Side-chain replacements in a nanobody against a Barnesiella RNA-binding protein

The target was an RNA-binding protein from Barnesiella, or possibly one domain of it.

Target sequence: MKKQDALSIGEIISQFIAENKLEQKLDETQVMRLWPRIAGETVNAYTQSMHVHNRTLYVQLSSAVLRNELMMLRNDLLRRFNDEFGHPVIDNIVFR

Starting nanobody, numbered sequentially along the chain: EVKLVESGGGLVQPGGSLRLSCAASGRDFTKSRSGWYRQTPGKQRDLVAGIDSDGDTSYGDSVKGRFTISRDNTKNTVYLQMNSLKPEDTAVYYCAAIVRESGETDLGFYWGQGTQVTVSS

All structures and binding outcomes came from prediction, and none was measured.

The first mutant, R100→W + F109→L, was predicted to perform worse against the target than the starting design. In the binder's CDR3 loop, it exchanged a positive charge for a large aromatic ring and a phenyl ring for a smaller aliphatic group. Neither design could be placed reliably on the target, so contacts could not explain the result.

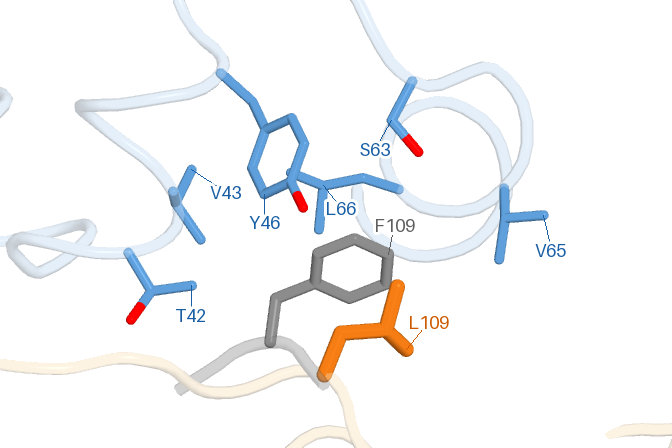
Binder replacement F109→L is shown near target Y46, V65 and L66, with the old side chain gray, the new one orange and target residues blue. Each close-up shows one of several predicted models, with close polar atoms joined by dashes; the text counts only contacts that most of the models share.

With R100→L + L107→V + F109→L, the binder was expected to bind worse than the starting design. All three CDR3 side chains became smaller and a charge was removed, but the binding mode remained uncertain.

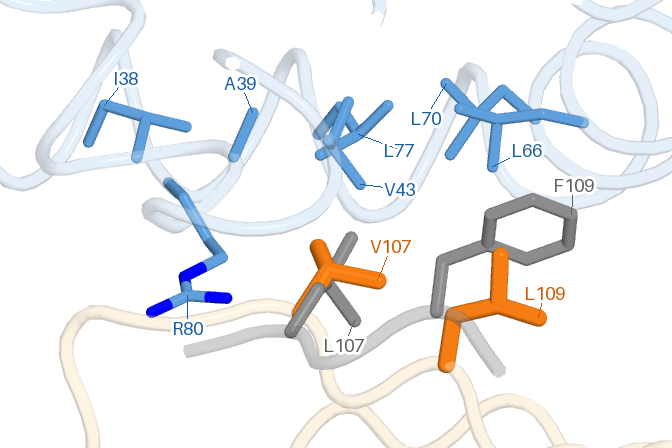
L107→V + F109→L is shown with target I38, A39, V43 and L66.

I98→A + L107→Y was predicted to leave the nanobody less able to bind than at the start. Trimming one hydrophobic CDR3 side chain and making another aromatic produced no dependable interface.

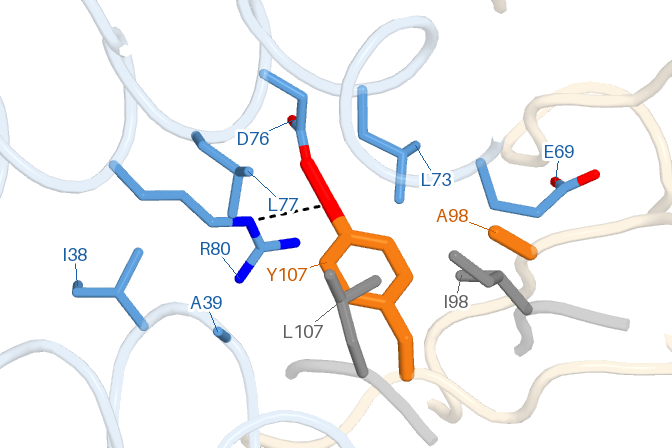
I98→A + L107→Y is shown with target I38, E69, L73 and L77.

The computed outcome for R33→F + I98→L was a binder likely looser than the starting design. A CDR1 charge gave way to an aromatic ring, and the branch point of side chain 98 moved outward. The nanobody's placement stayed unresolved.

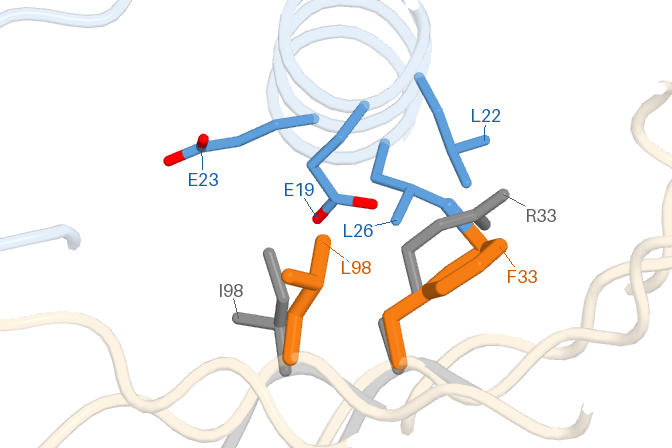
R33→F + I98→L is shown with target E19, L22, E23 and L26, the old binder overlaid on the new pose.

Against the target, R100→S + E104→R + Y110→K was predicted to fall short of the starting design. It redistributed charge across CDR3 without yielding contacts that could be trusted.

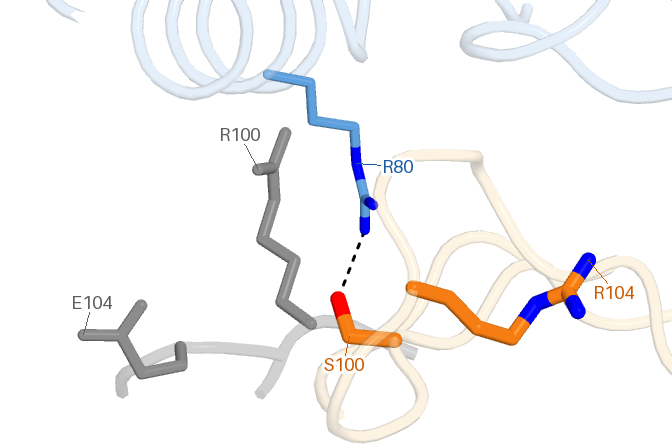
R100→S + E104→R is shown with target R80, the old binder overlaid on the new pose.

Making I98→H + T105→Y was expected to weaken binding relative to the start. Both CDR3 positions gained rings with polar groups, and the complex again lacked a credible arrangement.

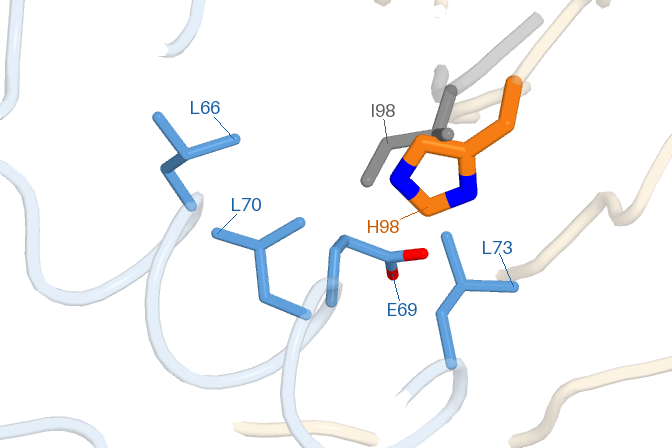
I98→H is shown with target L66, E69, L70 and L73.

I98→H + D106→I was also predicted to reduce the starting design's ability to bind. Here the histidine came with the loss of a CDR3 carboxylate, and the model was too uncertain to suggest a cause.

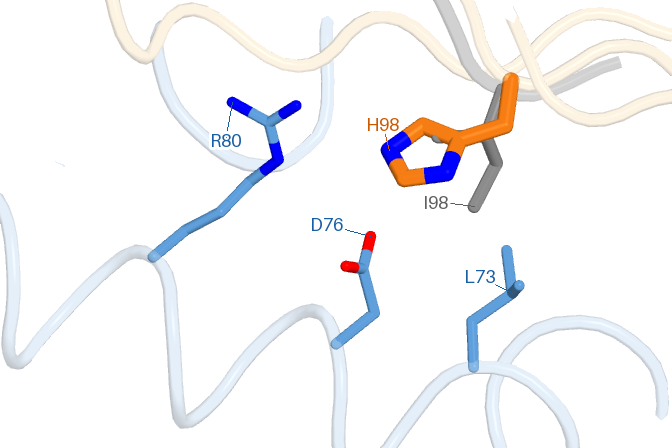
I98→H is shown with target L73, D76 and R80, the old binder overlaid on the new pose.

For I98→L + E104→T, the calculation pointed to looser binding than at the start. This conservative hydrophobic exchange, paired with removal of a negative charge, did not settle the nanobody on a site.

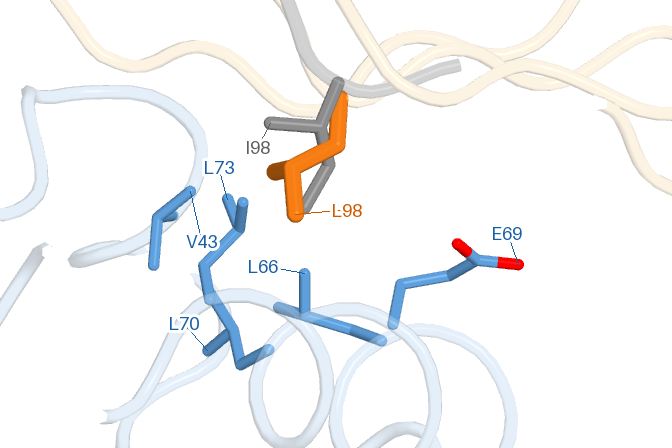
I98→L is shown with target V43, L66, E69, L70 and L73.

The G108→Q + F109→Y mutant performed worse in the prediction than the starting design, which remained the best design so far. It added an amide and a hydroxyl late in CDR3, with no reliable contacts to interpret.

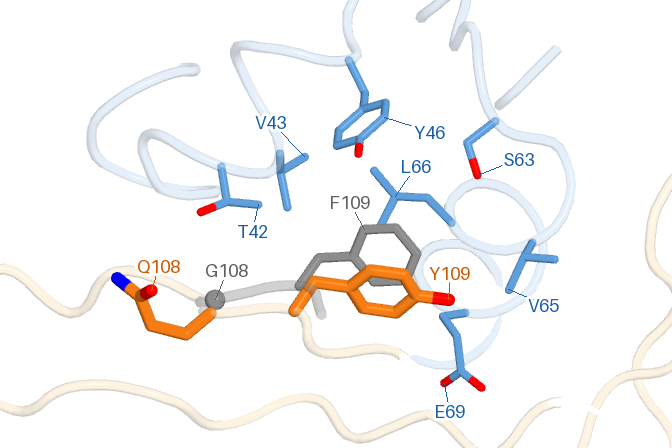
G108→Q + F109→Y is shown with target T42, Y46, V65 and L66.

With R33→V + S34→V + I98→L, the binder was expected to bind far better, and all three replacements were carried forward. A defined interface appeared on a helical face of the target. In CDR1, V33 rested against target M72 and L73, while V34 only grazed target E69 and M72. In CDR3, L98 lay against target L66, E69 and L70. A compact nonpolar side chain at 33 plausibly suited this largely hydrophobic patch better than a long, charged arginine or the bulky phenylalanine tried earlier. I98→L had appeared in two poorer mutants, so it did not ensure a gain, and no replacement could be credited alone.

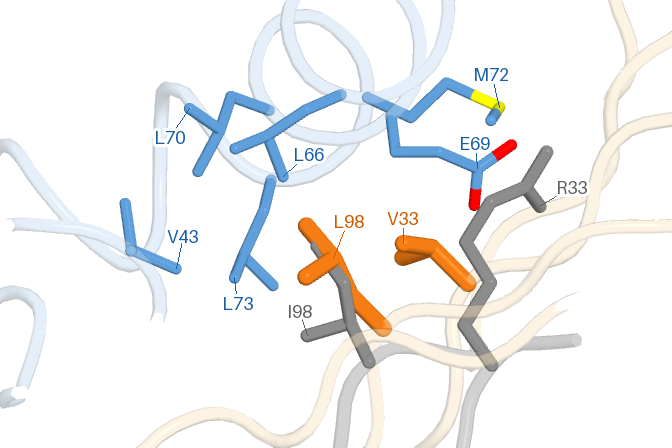
R33→V + I98→L is shown with target L66, E69, L70, M72 and L73.

A97→I + L107→I was predicted to leave the binder far less able to bind than the best design so far, and was dropped. Binder A97 had made slight contact with target E69, and binder L107 had packed against target V43 and L73. The mutant no longer had a dependable placement. Extra bulk at 97 or branching nearer the backbone at 107 may have disturbed the fit of CDR3.

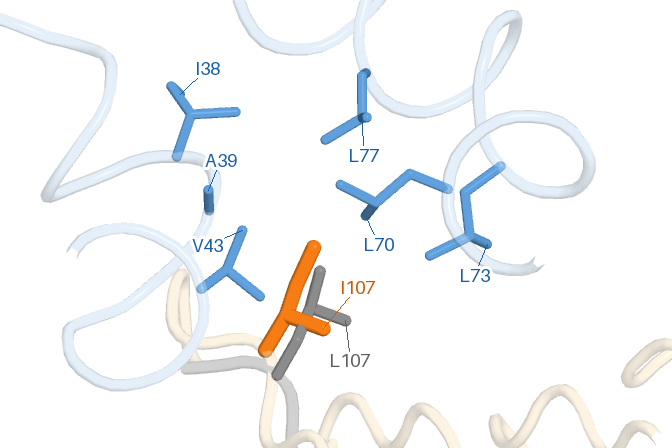
L107→I is shown with target I38, A39, V43 and L73.

The computed outcome for V33→W + V34→H + I51→Y was a binder likely far looser than the best design so far, and it was not kept. Binder V33 had sat on target M72 and L73, with binder V34 and CDR2 residue I51 at the fringe of that methionine. With rings at all three positions, the binding mode became uncertain, perhaps because this region had too little room for them.

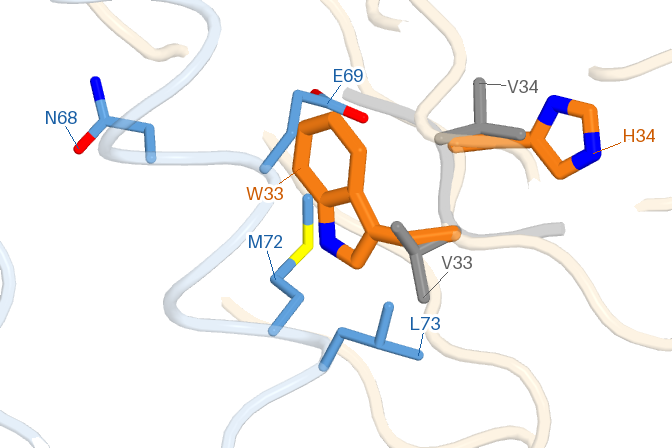
V33→W + V34→H is shown with target N68, E69, M72 and L73, the mutant overlaid on the earlier design's pose.

Against the target, D52→N + T105→G was predicted to outperform the best design so far, and both replacements were retained. In CDR2, D52 had only brushed target M72, whereas N52 packed against it and formed a hydrogen bond to its backbone. An amide can donate a hydrogen bond where a carboxylate cannot, and is easier to bury beside a nonpolar residue. Binder T105 had lightly touched target R37 and I38, while G105 made no persistent contact.

Elsewhere, hydrogen bonds appeared between the backbone of binder L98 and target E69, and between binder R100 and the backbone of target I38. The binder's framework residues Y37 and R45 lost their packing on target N68 and V65, respectively. Glycine may have let CDR3 adjust, but its contribution could not be separated from that of asparagine.

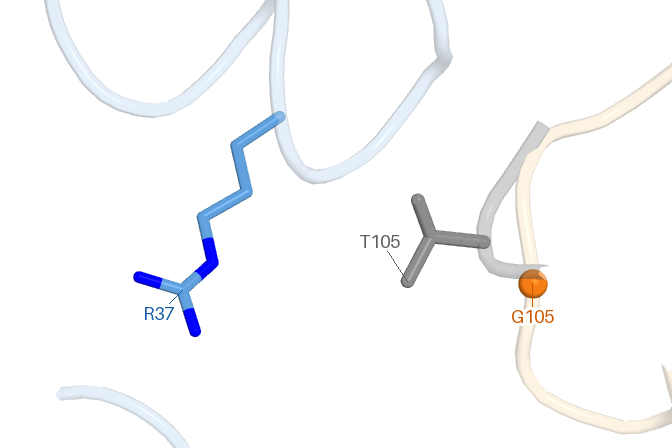
T105→G is shown with target R37.

With G35→D + G50→F + L107→I, binding was expected to be far worse than for the best design so far, and the mutant was discarded. The backbone of binder G35 had hydrogen-bonded to target E69, binder G50 had skimmed target M72, and binder L107 had lain against target V43 and L73. No reliable complex remained. Aspartate may have repelled target E69, and either new side chain could have crowded a space left by glycine. L107→I had now featured in two large predicted losses, although never alone.

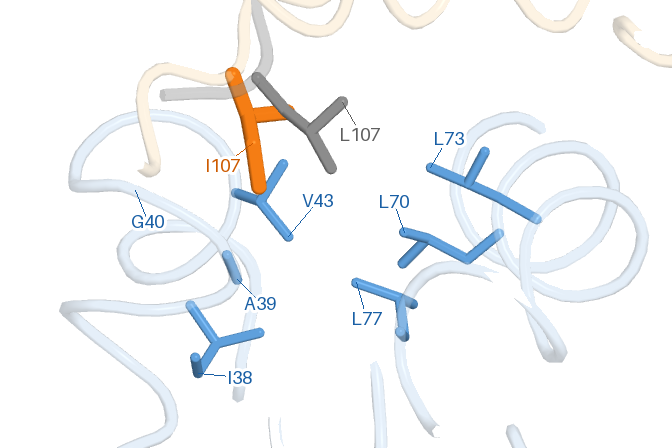
L107→I is shown with target A39, V43 and L73, the mutant overlaid on the earlier design's pose.

G108→L + F109→L was predicted to leave the binder better able to bind than the best design so far, and was carried forward. Binder G108 had lacked any lasting contact, whereas L108 packed against target T42. Binder L109 kept the phenylalanine's contacts with target V65 and L66, and exchanged target Y46 for E69. Binder D106 gained a hydrogen bond to the backbone of target E41, although their negative charges came close. Binder L98 lost its packing on target L66 and its backbone hydrogen bond to target E69, and binder L107 lost its packing on target V43.

The added nonpolar contact may have helped outweigh these losses. F109→L had also appeared in two poorer mutants of the starting design, so its own effect remained unclear.

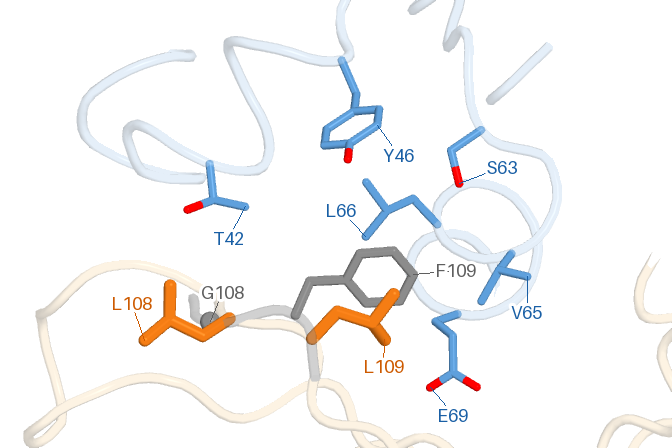
G108→L + F109→L is shown with target T42, Y46, V65, L66 and E69.

For V34→I + A96→D + R100→I, the calculation indicated far looser binding than for the best design so far, and the replacements were not kept. Binder V34 and A96 had both made marginal contact with target E69. In the mutant, I34 had no stable contact, and D96 placed a negative charge near that glutamate. Binder R100 had formed a salt bridge with target D76 and a hydrogen bond to the backbone of target I38, and had packed against target R80 despite their shared charge. Binder I100 offered only packing on target L73 and D76.

The hydrogen bonds from binder G35 and D106 also disappeared. New packing of binder L98 on target L73 and binder L107 on target V43 did not compensate, nor did relief of the repulsion at target E41. Lost polar contacts and the added acid were both plausible causes.

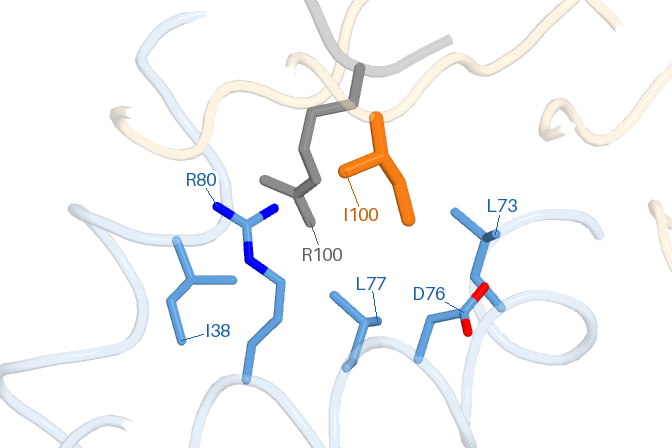
R100→I is shown with target I38, L73, D76, L77 and R80.

The best design overall carried R33→V + S34→V + D52→N + I98→L + T105→G + G108→L + F109→L. It was predicted to bind far better than the start, with moderate confidence in its modelled interface.

Final sequence: EVKLVESGGGLVQPGGSLRLSCAASGRDFTKSVVGWYRQTPGKQRDLVAGINSDGDTSYGDSVKGRFTISRDNTKNTVYLQMNSLKPEDTAVYYCAALVRESGEGDLLLYWGQGTQVTVSS

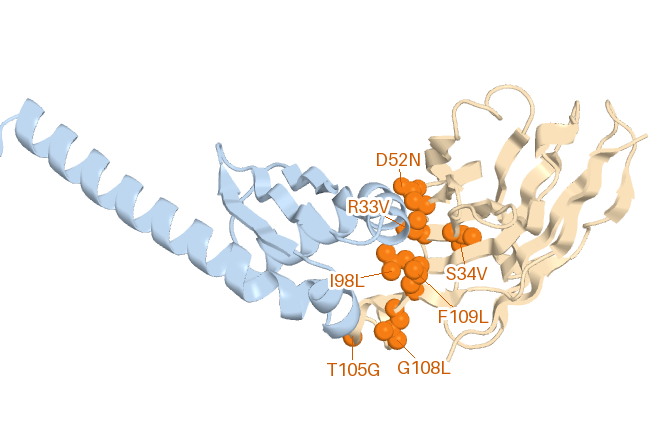
The final complex is shown with the target pale blue, the binder pale orange and the side chains that differ from the start as orange spheres.

Overall, the predictions favored aliphatic side chains against the target's helices: binder V33 on target M72 and L73, binder L98 on target E69 and L70, binder L107 on target A39 and L73, binder L108 on target T42, and binder L109 on target V65 and L66. The binder's framework extended this surface, with Y37 and W111 on target V65 and L47 on target N68.

They also favored specific polar partners. Target E69 hydrogen-bonded to binder Y37 and the backbone of binder G35, and the backbone of target M72 paired with the neutral amide of binder N52. Binder R100 reached target D76 and I38, while binder G103, D106 and L107 made backbone-mediated hydrogen bonds to target R80, E41 and A39, respectively. Because replacements always came in groups, the features to avoid were inferred: large rings around binder positions 33, 34, 50 and 51, isoleucine at 97 or 107, acids at 35 or 96 near target E69, and loss of the binder's arginine at 100.